Fitting a nanobody to a PIN domain nuclease

How does a binder grip a surface where oily and polar groups lie side by side? This site on a PIN domain nuclease from Flavobacterium sp. is mostly helical, and mixes leucine, isoleucine and tyrosine with amides and charges. A nanobody must cover the nonpolar parts while offering partners to the polar groups it takes from water.

The target: MYLLDTNAIIDYLNNKLSSETNILMDNISIPQISIATRIELSILPNADEKQIEIINQYISYCTVFELTEDVVLKIIEIRKKYKIRDFDSIIAATALVHKLTLITSDKDFNNIRKLKIIAPNKL

The starting nanobody: QVQLQESGGGLVQAGGSLRVSCAASGRRLNLFPTAWFRQAPGKEREFLAAMEAGGDTYYGDSVRGRFTISRDYAKNSVDLQLDGLRPEDTAVYYCAAARGFNDPLVEASFYYWGQGTQVTVSS

This is the structural model for those sequences.
């Protein structure tokens, strides 16, 4: 099961993914995102009114994982052990707590122990 | 994989009505451009109607005022209501969907196609 980051979703909606990754994304019946990704999708710079509406519709199909105590504790553990941005620590912690494979192109995640990652354009 | 399945075709007398439906697996149609085309034997494929991801609708000249495109979000379908049918409307009716939410409404943008449903209008 997969956790999606912001860029994977935007590239999916814009037809910027490889055909193989596009098929993977199409087969996810209920997309799963962290609260960090939920926020990032709503604050994209230069998004026009149509883009915002379609992103909001996509979010409505998602499971959005909340900042539960076990996620918070995992964030703290990650922030103590790794040099990582605030939102990225939320994404990584969410994936680890819920045992999800993170779909991301961001290489900053590669050093986090036990975190499973798929790069969307390398499938 | 995304699969589009048309239904609702059949035999109807001139002046009658039919509703054709296009259901998708593996993709939420409301997030992307969708369209209906038709093809009669020996003729080129003809554009009938399209709906943008945002819901705006467009119609071909030959069907203006007679056909209505709509979405059913619960069924994940795009429907075409065919009213005032004439023998020259006899054709195979195809639905199609684009891969990018902002793709232009031209035939080349439509990547996914159904197998078609036969509509036959008798005099």

Numbering is sequential along each chain, with no antibody scheme applied. All structures and outcomes here are computed predictions, not measurements. Each trial makes one replacement in the incumbent, the best design so far.

1. Q: What does Y112F do in the nanobody's CDR3? A: It is predicted to be deleterious. The tyrosine hydrogen-bonds to target N22 and D26, whereas phenylalanine keeps no lasting contact. Binder R99 gains packing on target N22, but the start remains the incumbent. The missing hydroxyl is the likely cause, since a bare ring offers little to an amide and a carboxylate.

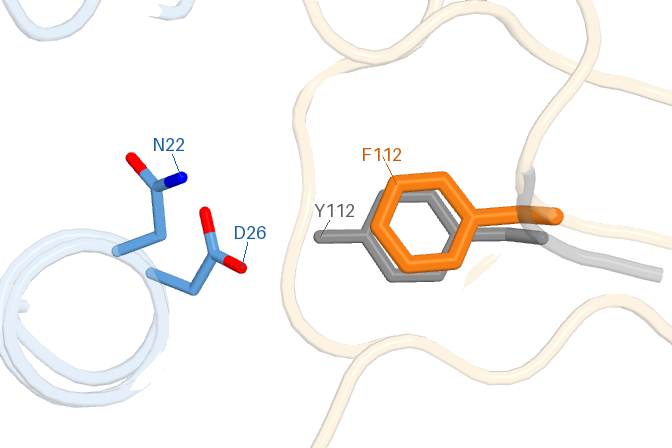
Y112F beside target N22 and D26, with the old side chain gray, the new one orange and target residues blue. Here and below, any dashes link polar atoms that lie close in one sampled model; the text counts only contacts that most of the models share.

2. Q: How does R28I fare in CDR1? A: It is predicted to be strongly deleterious. The arginine donates a hydrogen bond to the backbone of target S29 and rests against target Y61. Isoleucine is shorter and has no side-chain donor, but the modelled complex is too uncertain to say what it touches.

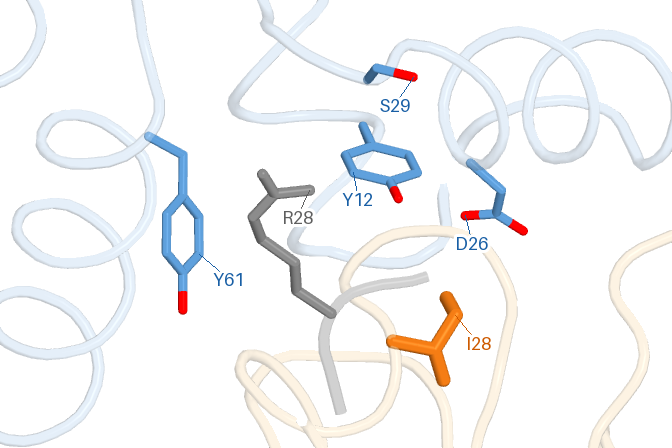
R28I with target Y12, D26, S29 and Y61.

3. Q: What follows from L31I, a swap of isomers in CDR1? A: The prediction is a strongly deleterious effect. Leucine lies against target I54, Q57, Y58 and Y61, and isoleucine keeps all but Q57. In CDR3, F101 also leaves target N14, and N102 loses its hydrogen bond to target K50. Branching nearer the backbone may fit this patch less well, despite similar hydrophobicity.

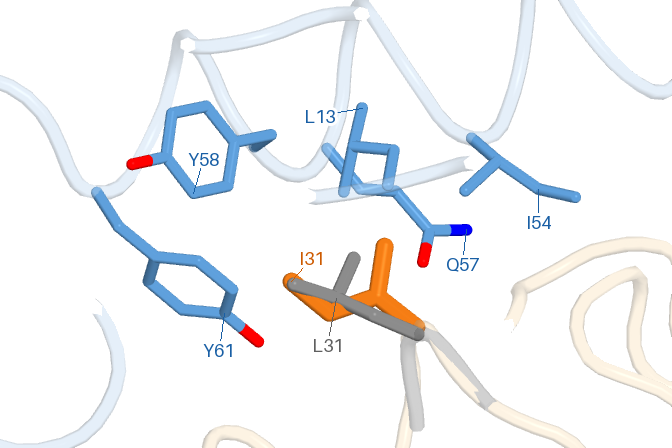
L31I among target L13, I54, Q57, Y58 and Y61.

4. Q: What about adding a methyl group to CDR1 with G26A? A: This is predicted to be beneficial, and the incumbent now carries A26. Glycine only grazes target D26 and N27, while alanine packs against N27. Binder R99 also gains a hydrogen bond to target S19 and contact with N22. The methyl plausibly fills a small gap and steadies the loop.

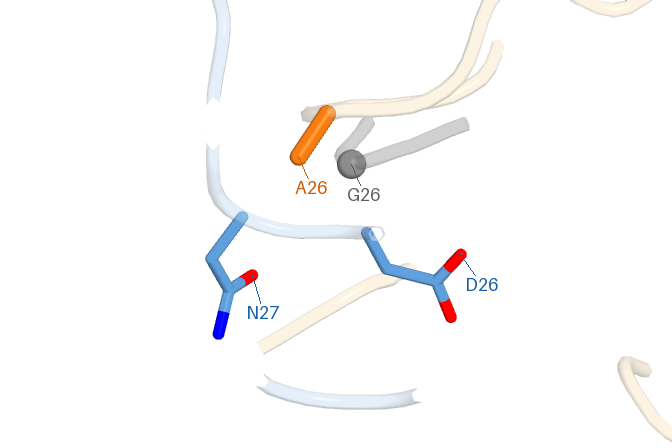
G26A next to target D26 and N27.

5. Q: How does CDR1 respond to F32Y? A: The replacement is predicted to be strongly deleterious. Phenylalanine packs on target Y12 and L13, and tyrosine trades that packing for a hydrogen bond to Y12. In CDR3, R99 loses target S19, while F101 and N102 lose target K50. A new polar bond seems poor payment for disturbing a nonpolar fit.

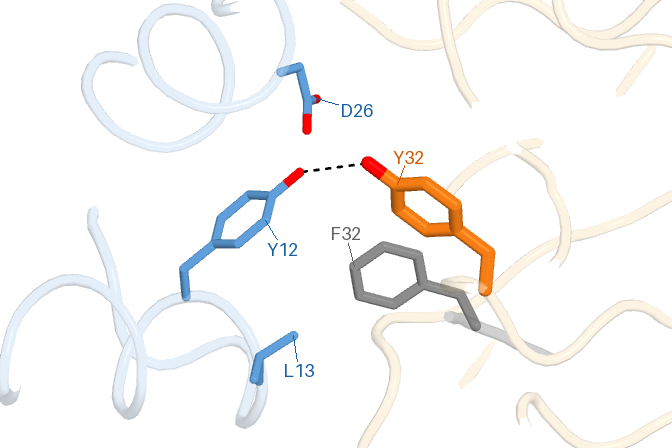
F32Y with target Y12, L13 and D26.

6. Q: What happens with G54V in CDR2? A: It is predicted to be beneficial, so V54 joins A26 in the incumbent. Glycine hardly reaches target E53 and I54, but valine packs against both and against K50. Even charged residues have hydrocarbon stems, and valine probably covers these along with the isoleucine.

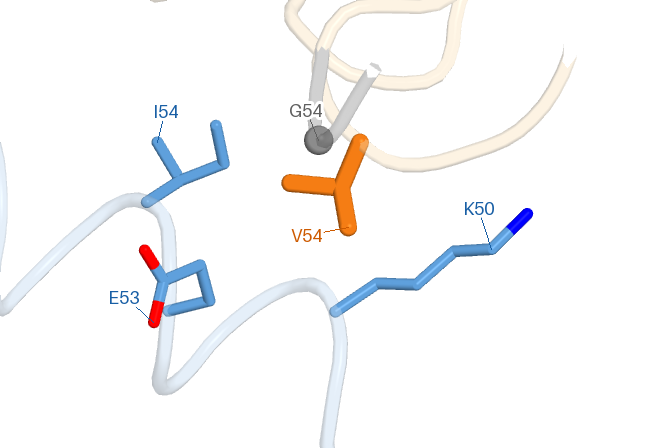
G54V against target K50, E53 and I54.

7. Q: What comes of N30K, which puts a charge into CDR1? A: A strongly deleterious effect is predicted. Asparagine hydrogen-bonds to target Q57 and Y61, which lysine merely brushes. The nanobody shifts, gaining a salt bridge from its D56 to target K50 but losing contacts made by its A26 and R27. A short amide, able to donate and accept, appears to match these neutral partners better than a long cation.

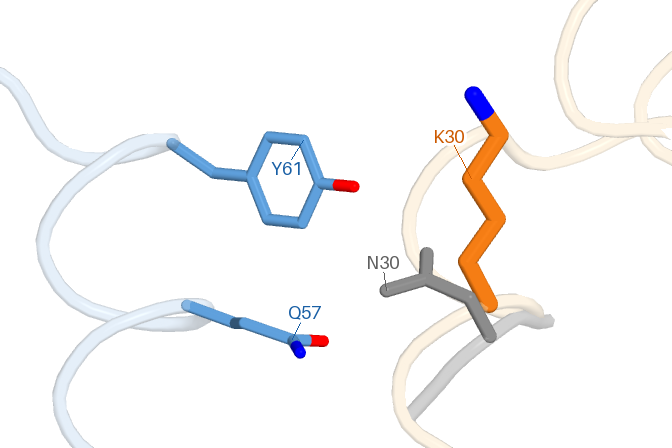
N30K near target Q57 and Y61.

8. Q: And G100T, in CDR3? A: It is predicted to be strongly deleterious. Glycine lightly touches target L13, N14 and N15, and threonine packs on N14. However, binder A26 loses target N27, and binder R27 and R99 lose hydrogen bonds to target Y12 and S19. The loop may need glycine's small size or backbone freedom here.

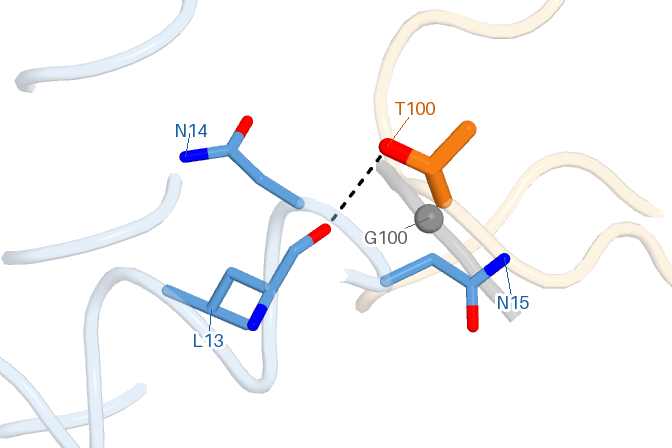
G100T beside target L13, N14 and N15.

9. Q: What does A26T do in CDR1? A: The predicted effect is strongly deleterious. Alanine's packing on target N27 disappears, and threonine finds no stable partner. The pose moves: binder R27 loses its hydrogen bonds to target Y12 and the D26 backbone, while binder R99 forms a salt bridge with D26. A branched, polar side chain may not fit where a methyl does.

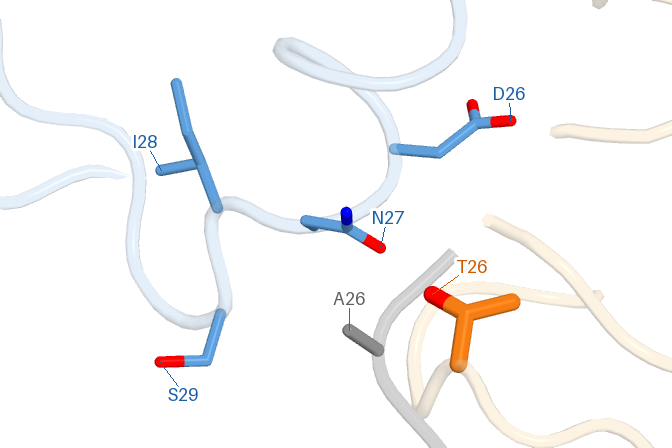
A26T with target D26, N27, I28 and S29.

10. Q: How does the larger ring of Y112W fare in CDR3? A: It is predicted to be strongly deleterious. Tryptophan packs on target D26 but makes neither of tyrosine's hydrogen bonds, to N22 and D26. CDR1 contacts also change, with binder R27 gaining target Y61 and losing Y12. Together with Y112F, this suggests that a well-placed hydroxyl matters more than ring area.

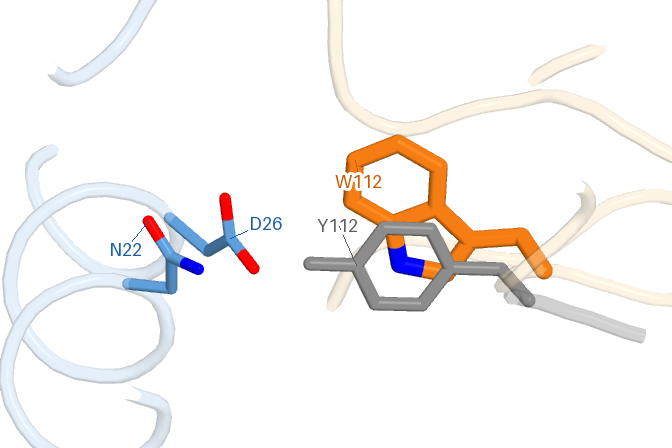
Y112W beside target N22 and D26.

11. Q: With V54 in place, what is the effect of reverting CDR1 through A26G? A: The reversion is predicted to be deleterious. Packing on target N27 fades to a glancing touch. Binder R27 loses hydrogen bonds to target Y12 and the D26 backbone, and binder R99 loses its bond to target S19. The methyl thus seems to support contacts beyond its own, and A26 stays.

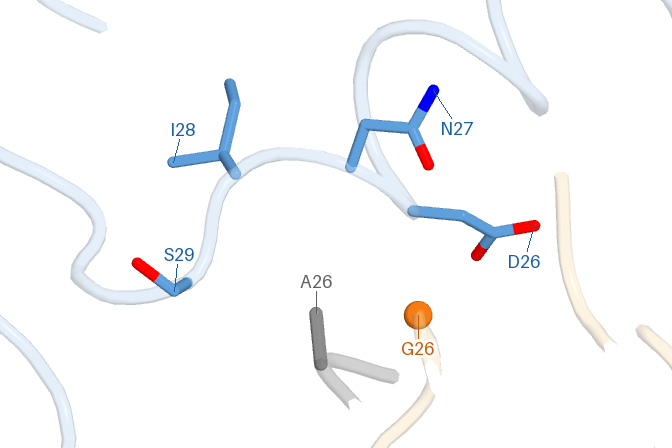
A26G with target D26, N27, I28 and S29.

12. Q: What if F101A removes a ring from CDR3? A: This is predicted to be deleterious. Phenylalanine packs on target L13, N14, K50, Q51 and I54, and alanine retains only L13 and I54. The backbone-to-backbone hydrogen bond with L13 survives, although binder F32 loses its packing on that residue. The ring probably bridges surfaces that a methyl cannot span.

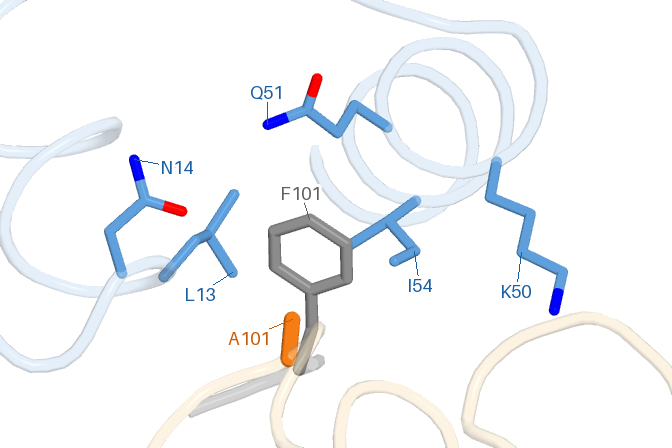
F101A among target L13, N14, K50, Q51 and I54.

13. Q: How does an unbranched, neutral chain do in CDR1, with R28M? A: The prediction is deleterious. Methionine packs on target D26, P31, Y58 and Y61, but lacks arginine's hydrogen bond to the S29 backbone. Binder R27 takes over that bond while losing those to target Y12 and the D26 backbone. Wider packing apparently fails to offset the changes in the loop.

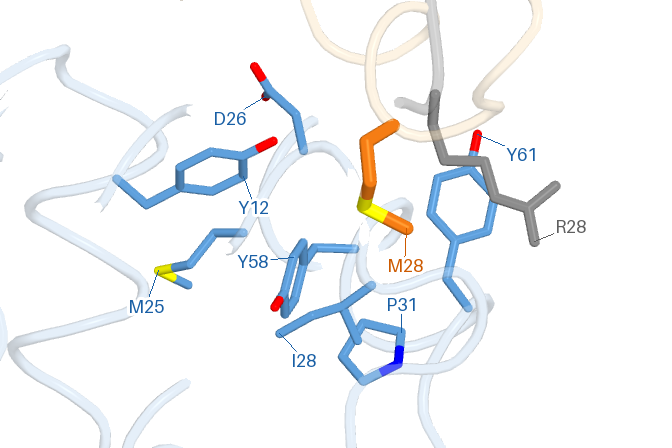
R28M with target Y12, M25, D26, I28, P31, Y58 and Y61.

14. Q: What results from R27S in CDR1? A: It is predicted to be deleterious. Arginine hydrogen-bonds to target Y12 and engages target D26 through a salt bridge, packing and a backbone hydrogen bond. Serine holds none of these, and binder N30 loses its bond to target Q57. Reach and positive charge are the likely missing ingredients.

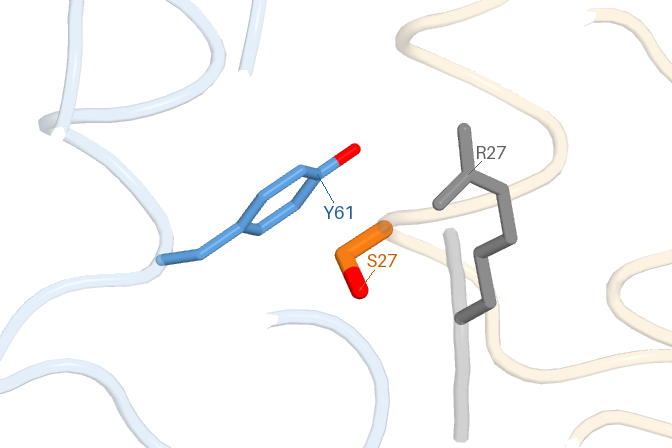
R27S with target Y61, showing the old binder laid onto the new pose.

15. Q: What does R28Y bring to CDR1? A: It is predicted to be strongly deleterious. Tyrosine packs on target Y12, I28, P31, Y58 and Y61 and hydrogen-bonds to the backbone of M25, D26 and I28. These rich contacts do not explain the result. The cost may lie in losing arginine's bond to target S29, or in neighbouring A26 and R27 losing their holds on target N27, Y12 and the D26 backbone.

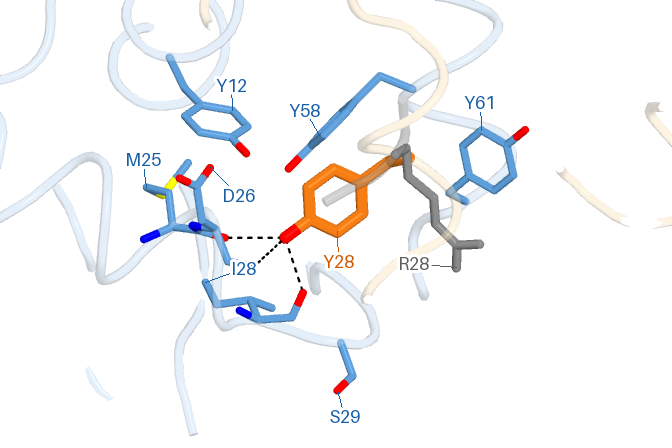
R28Y with target Y12, M25, D26, I28, S29, Y58 and Y61.

The best design overall carries G26A/G54V. It is predicted to be a large improvement on the start, and its interface is modelled with confidence.

Its sequence: QVQLQESGGGLVQAGGSLRVSCAASARRLNLFPTAWFRQAPGKEREFLAAMEAVGDTYYGDSVRGRFTISRDYAKNSVDLQLDGLRPEDTAVYYCAAARGFNDPLVEASFYYWGQGTQVTVSS

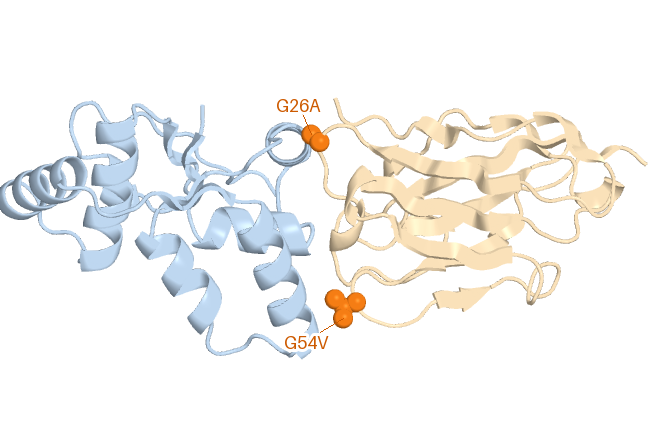
The final complex, with the target pale blue, the binder pale orange and the side chains that differ from the start as orange spheres.

What, then, does this target want? The predictions favor a nonpolar core of binder L31, F32 and F101 over target Y12, L13, I54 and Y58, extended by V54 against target K50, E53 and I54. At binder position 26 they favor a methyl for target N27, over either glycine or threonine.

Around that core they favor precisely placed polar groups: binder R27 for target D26 and Y12, R28 for the S29 backbone, N30 for Q57 and Y61, and Y112 for N22 and D26. Binder E52, R99 and D103 add polar contacts with target K50, S19 and N15 respectively, though none is tested by replacement.

The predictions argue against beta-branching at binder position 31, a hydroxyl at 32, lysine at 30, threonine in place of G100, trimming F101, and giving up either CDR1 arginine or Y112. Extra contacts tend to help here only when the neighbouring ones survive.